Editing a nanobody against a DUF4258 domain-containing protein

The target, a DUF4258 domain-containing protein from Nitrospirota (possibly a single domain of it): MELRFTRHAKNRNRQIQATTFEILECIENPDSYYIQADGKEIAIKASGNKLLKIVFRRGLAGYEIITIIDRNQ

The starting binder, a 118-residue nanobody: QWQLVESGGGLVQAGGSLRLSCTASGFTLGGFENGWYRQTAGNEREWVAFILMNGKAVYADSVKGRFTISRDNAKNTVYLQMNSLKPEDTAVYYCATDPLYESDDLSWGQGTPVTVSS

This is the structural model for those sequences.
């Protein structure tokens, strides 16, 4: 499974600094999960000092990360 | 229309307990994430507690061990049990729900004031 980031998600993660491990754990073992009508998925997980919300799509080679939000900042 | 209505605020002596309630109308709370923020005069709202879809509760360090968040899906209500209250807990408490949009925006109640006297 590979992570591909949109430009927006890369820019958001420069400040949030979520690691690949934290992102994969959020996507694969979420505390909250929702599928939007257009097929985008939302995963939320408490991870260390972050409360991550990740918006993504499943792709052929892994996940496309559309945006990352840290509810704690 | 989605609405969140808080109740249970009031005046309490330090060391006392208070239970806040937040009842949703227009949607089912259990399909979303729910939590509490608080705001003191002249300050930004600060996060207090959140309960996630799987039932996991997360707390700010300042309230850990004293506050407990819970959800009753049959009553469409989220609670904040506040024990061992301190004057520093004095604030307006706001219920919040994440509507699961792509943004970090939350849906808010109108707030319930809590005053803890020494």

Numbering runs sequentially along each chain, with no antibody scheme. The site lies mostly on the target's strands, where D31, S32, Y34, A46, K53 and I69 mix polar groups with hydrophobic surface, and extends to a loop carrying R71 and N72. The binder sets CDR2 against target D31 and A46, and CDR3 along target Y34, K53 and I69, while all three CDRs reach target R71. Nothing here is measured: both the structures and the outcomes are computed predictions. Each variant is built on the best design so far, the template, and edited positions always belong to the binder.

1. The edits are G to S at position 30, which has no stable contact, and D to E at position 104, which rests on target I69. In this mutant, predicted binding is about preserved. S30 finds no partner either, while the longer E104 keeps I69 and forms a salt bridge with target R12. That brings no clear advantage here, and the starting design remains the template.

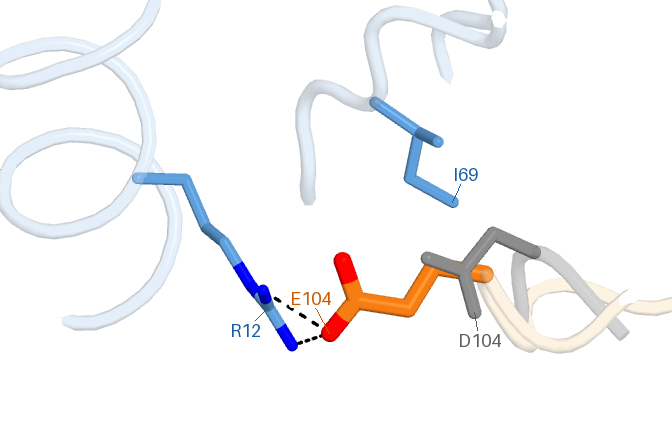
D to E at position 104, with the old side chain gray, the new one orange, and target R12 and I69 blue. Dashes in these pictures mark polar contacts in a single prediction; the text counts only contacts that most of the models share.

2. This variant changes D to G at position 98 and S to M at position 103. D98 pairs with target K53 and R71, and S103 makes a backbone hydrogen bond to K53. As modeled, the edits appear to impair binding. The binder cannot be placed reliably, possibly because glycine leaves those basic residues without their shared acid. Neither edit is kept.

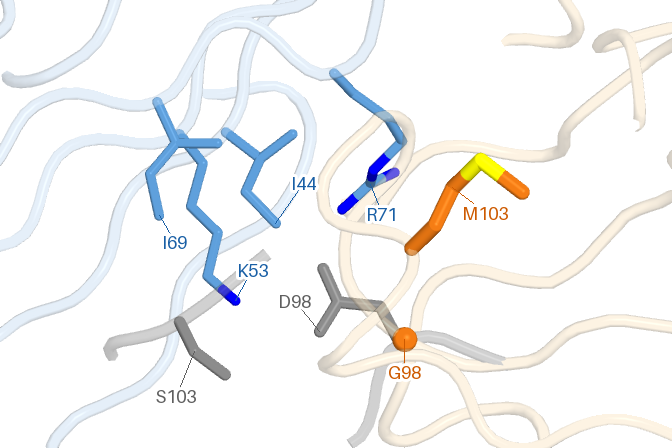
D to G at position 98 and S to M at position 103, overlaid on the earlier pose near target I44, K53, I69 and R71.

3. Next come M to L at position 53, which grazes target S32 and Y33, and L to E at position 100, which lies against target Y34. The variant is predicted to be about as good a binder as the template, which stays. L53 now meets Y34, while E100 only brushes target K53 and R71. One leucine on that ring may simply make up for the other.

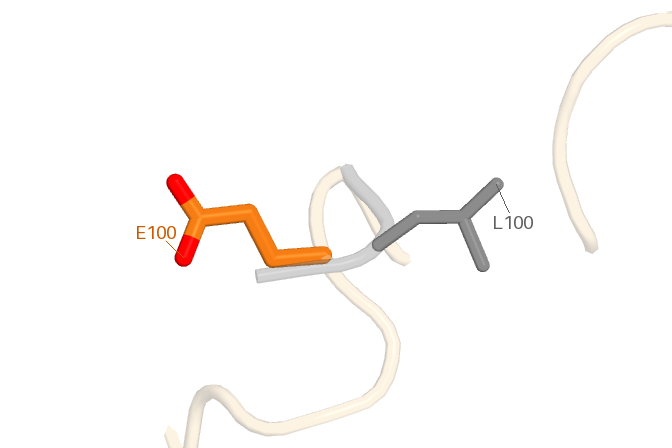
L to E at position 100, with the old binder overlaid on the new pose and no target residue close enough to draw.

4. Here E to Y at position 33 accompanies N to Y at position 54. E33 hydrogen-bonds to target S32 and pairs with R71, whereas N54 hardly reaches target D31. Predicted affinity goes down, and both edits are dropped. There is no dependable complex to inspect, but lost charge pairing or crowding by the rings could be responsible.

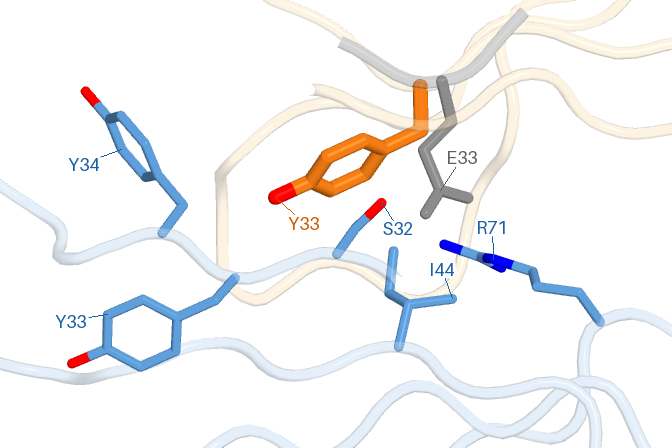
E to Y at position 33, with target S32, Y33, Y34, I44 and R71.

5. The edits are E to W at position 33, the partner of target S32 and R71, and S to D at position 103, backbone-bonded to target K53. They do essentially nothing to predicted binding, and the template stands. W33 still hydrogen-bonds to target S32 and spreads over I42, I44 and K53, while D103 bonds to target H8 and T67 and pairs with R12. These gains may offset the lost salt bridge, so an acid at 33 seems replaceable in some settings.

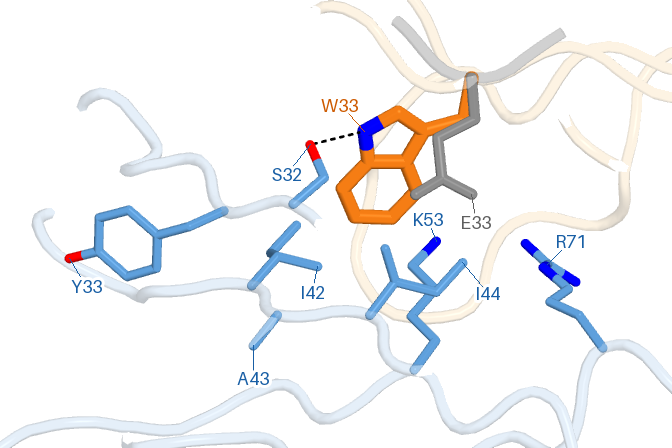
E to W at position 33, among target residues including S32, I42, I44, K53 and R71.

6. Now L to Q at position 52 and L to A at position 100 replace the leucines against target D31 and Y34, respectively. Once they are in the sequence, expected affinity is lower, so neither is retained. The binder's placement becomes uncertain. Since variant 3 tolerates losing L100, albeit with L53 present, suspicion leans toward the polar residue at 52.

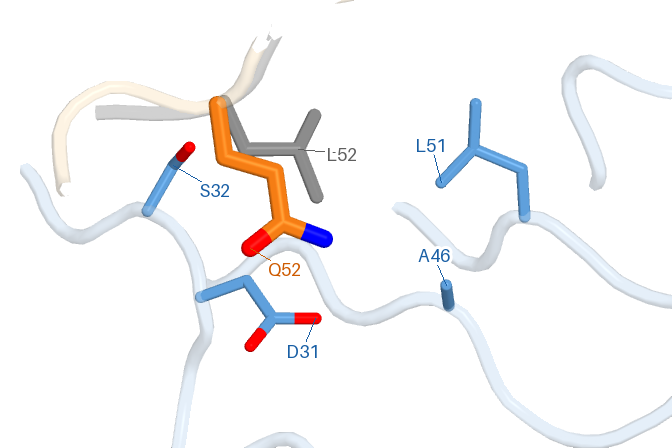
L to Q at position 52, overlaid on the earlier pose near target D31, S32, A46 and L51.

7. This variant combines E to I at position 33 with D to E at position 98, changing both acids that pair with target R71. The mutant's computed binding is diminished, and it is set aside without a trustworthy structure. Isoleucine cannot make the polar contacts of E33, and the longer acid may fit poorly at 98, but the effects cannot be separated.

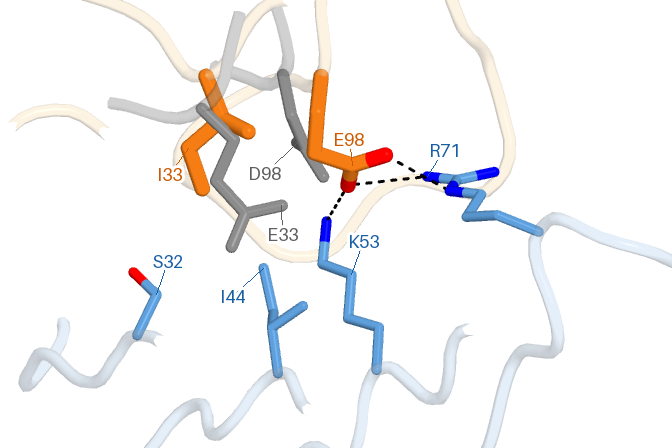
E to I at position 33 and D to E at position 98, with target S32, I44, K53 and R71.

8. The edits are F to D at position 50, which leans on target R71, and M to Y at position 53, at the fringe of target S32 and Y33. The modeled pair appears to impair binding severely and is discarded. No convincing arrangement emerges. A short acid may be a poor substitute for the broad face of F50, even near an arginine, though the tyrosine could also be at fault.

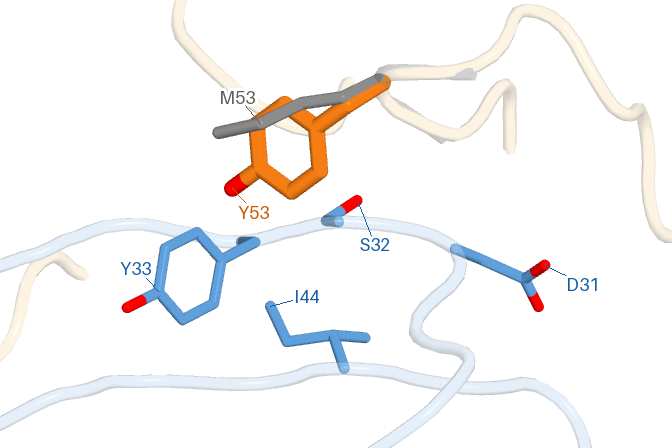
M to Y at position 53, overlaid on the earlier pose near target D31, S32, Y33 and I44.

9. Two earlier edits meet: M to L at position 53, which skims target S32 and Y33, and D to E at position 104, on target I69. This variant is predicted to be a better binder than the template and replaces it. L53 settles against target Y34, E104 pairs with target R12 while keeping I69, and binder E33 now also packs against target R71. Both edits came from neutral variants, so either small benefits add up or their earlier companions masked them.

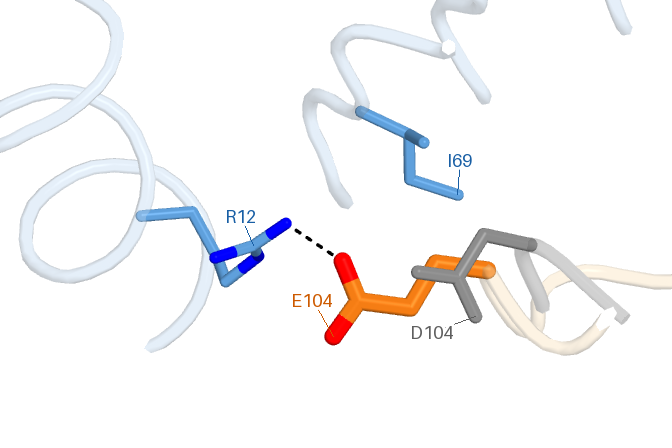
D to E at position 104, with target R12 and I69.

10. Next are L to D at position 52, which covers target D31 and S32, and E to G at position 104, which engages target R12 and I69. Predicted affinity falls, and the template is unchanged. The binder shifts: D52 hydrogen-bonds to S32 and the G104 backbone to target R71, but binder E33 and F50 no longer pack against R71. An acid near target D31 and the loss of the R12 salt bridge are both plausible costs.

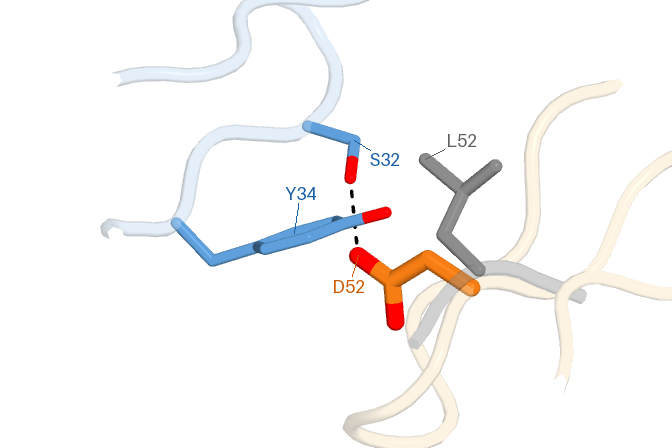
L to D at position 52 near target S32 and Y34, with the old binder overlaid on the new pose.

11. Here L to N at position 53 replaces the leucine on target Y34, and E to D at position 104 shortens the acid on target R12 and I69. Their effect on predicted binding is to reduce it, so L53 and E104 stay. N53 has no lasting contact. D104 still pairs with R12 and gains a backbone bond to target R71, but leaves I69, and binder E33 and F50 lose their hold on R71. Because the R12 bridge survives, lost packing and the rearrangement around R71 are likelier causes.

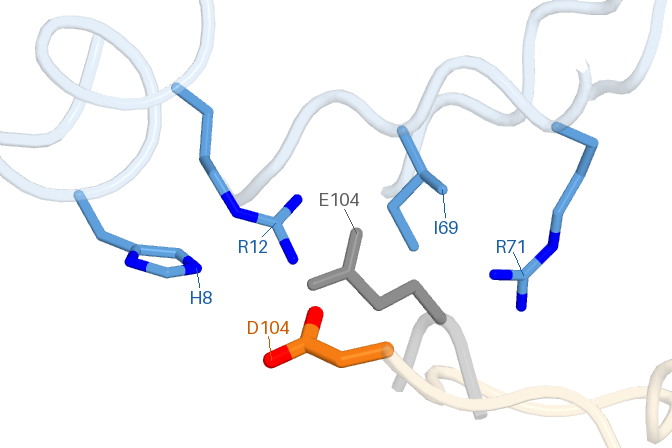
E to D at position 104, with target H8, R12, I69 and R71.

12. The edits are E to Y at position 33 and K to H at position 56, whose old side chains form salt bridges with target R71 and D31, respectively. With both in place, expected affinity is far lower, and they are dropped. The complex is too uncertain to read. Tyrosine is neutral and histidine mostly so, which suggests that both charge pairs are lost together.

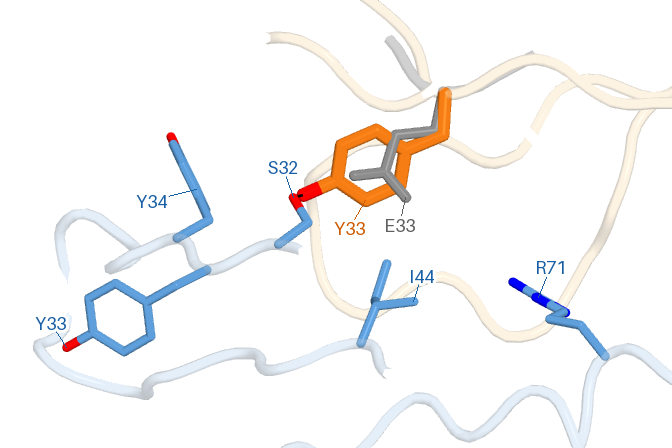
E to Y at position 33, beside target S32, Y33, Y34, I44 and R71.

13. This variant changes D to Y at position 98, the acid between target K53 and R71, and L to N at position 100, on target Y34. The mutant's predicted binding is enhanced, and it becomes the template. Y98 lies against R71, while N100 has no regular partner. Binder W47, L52 and N54 gain packing with target K50, I44 and S32, respectively, although binder E33 and F50 give up some contacts. An aromatic face suits arginine's flat, charged end, which may explain the gain, but Y98 is not tested alone.

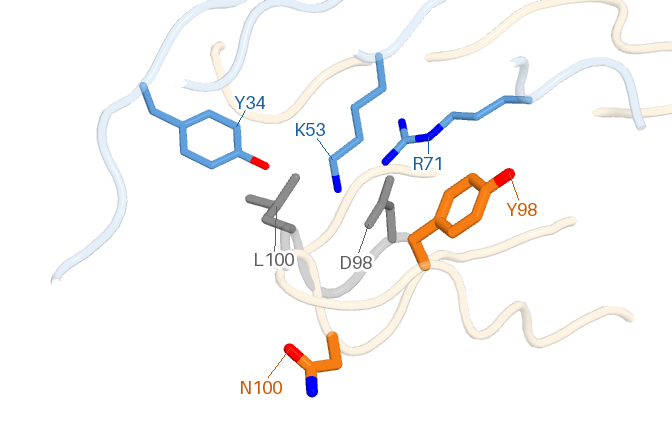
D to Y at position 98 and L to N at position 100, with target Y34, K53 and R71.

14. Now come G to D at position 31, which has no stable target contact, and Y to E at position 98, the ring on target R71. In the model they appear to impair binding greatly, and neither is carried forward. The binder has no reliable position. As in variant 7, glutamate may be a poor fit at 98 despite its complementary charge, though replacing glycine could also strain CDR1.

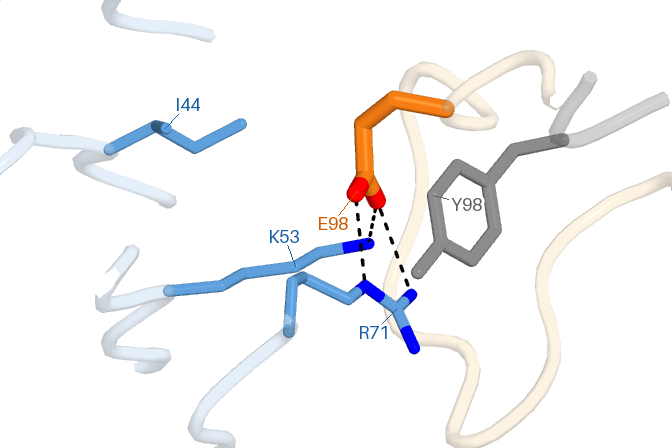
Y to E at position 98, with target I44, K53 and R71.

15. The edits are Y to P at position 101 and E to R at position 102. In this template Y101 touches target Y34 and makes a backbone hydrogen bond to K53, while E102 just grazes target Q36. The variant is predicted to bind better than the template and takes its place. P101 has backbone bonds to both target Y34 and K53, and R102 remains marginal at Q36. Proline may hold the loop in a suitable shape, while the contacts offer no explanation for any effect of the charge reversal.

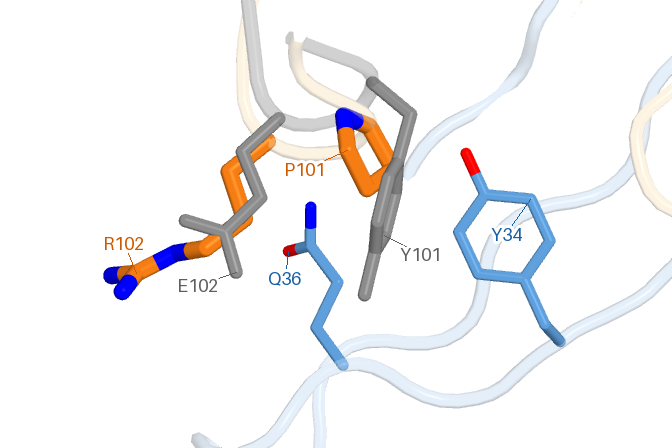
Y to P at position 101 and E to R at position 102, with target Y34 and Q36.

16. Here K to R at position 56 alters the partner of target D31, and Y to V at position 98 alters that of target R71. Predicted affinity drops sharply, and the template stays. R56 keeps the salt bridge, but V98 scarcely reaches R71, and binder P101 and W47 lose contacts with target K53 and K50, respectively. The missing ring is the likelier cause.

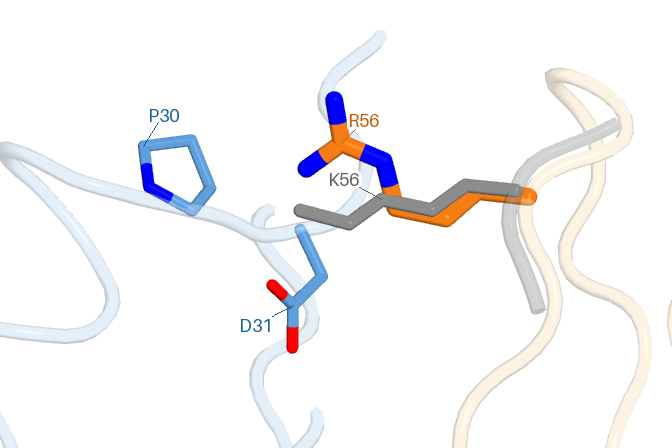
K to R at position 56, with target P30 and D31.

17. This variant changes L to K at position 52, which sits on target D31, S32 and I44, and Y to H at position 98, against target R71. What it does to computed binding is reduce it greatly, and it is not kept. No credible placement remains. Lysine may suit the I44 surface poorly despite the nearby acid, and histidine's smaller ring may not stand in for tyrosine.

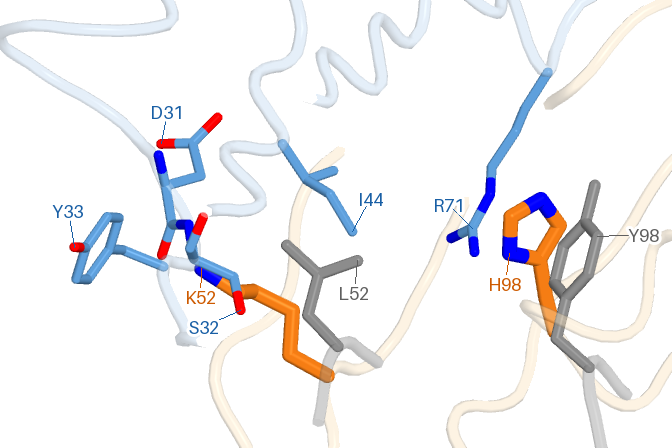
L to K at position 52 and Y to H at position 98, overlaid on the earlier pose near target D31, S32, Y33, I44 and R71.

The best design overall is variant 15: QWQLVESGGGLVQAGGSLRLSCTASGFTLGGFENGWYRQTAGNEREWVAFILLNGKAVYADSVKGRFTISRDNAKNTVYLQMNSLKPEDTAVYYCATYPNPRSEDLSWGQGTPVTVSS

It carries L53, Y98, N100, P101, R102 and E104 and is predicted to bind far better than the start, with moderate confidence in the interface. In this complex, binder E104 pairs with target K53 and R71 rather than R12, taking over the former partners of D98.

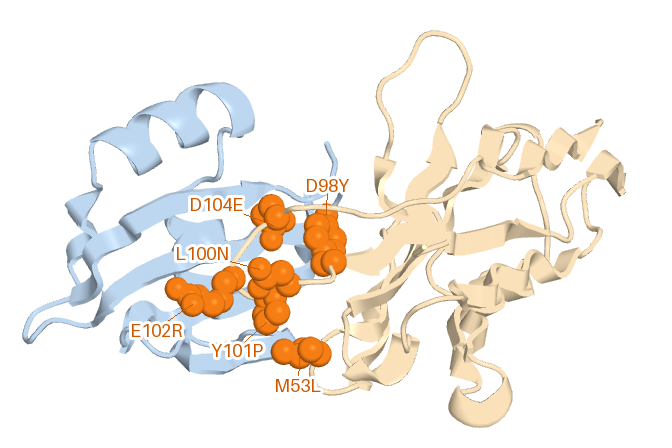
The whole final complex, with the target pale blue, the binder pale orange, and side chains that differ from the start as orange spheres.

Against this target, the predictions favor surrounding its R71 with a tyrosine at binder position 98 and glutamates at 33 and 104, the latter also reaching target K53 and I69. In CDR2 they favor leucine at 52 over target D31, S32 and I44, leucine at 53 against target Y34, and lysine at 56 opposite target D31. Binder F50 adds packing with target L51, and proline suits 101, where the backbone bonds to target Y34 and K53. The unedited framework takes part too, with W47 against target A46, K50, L51 and N72, and Y37 and R45 bonding to the backbone of target R71 and Q73.

The predictions disfavor polar or charged residues at binder position 52, aspartate at 50, glycine, valine, glutamate or histidine at 98, and giving up the charges at 33 and 56 together. All of these preferences are inferred from paired edits, so the best supported are those that recur, at 52 and 98. At both, side chains that pack well are predicted to do better than ones that merely complement a nearby charge.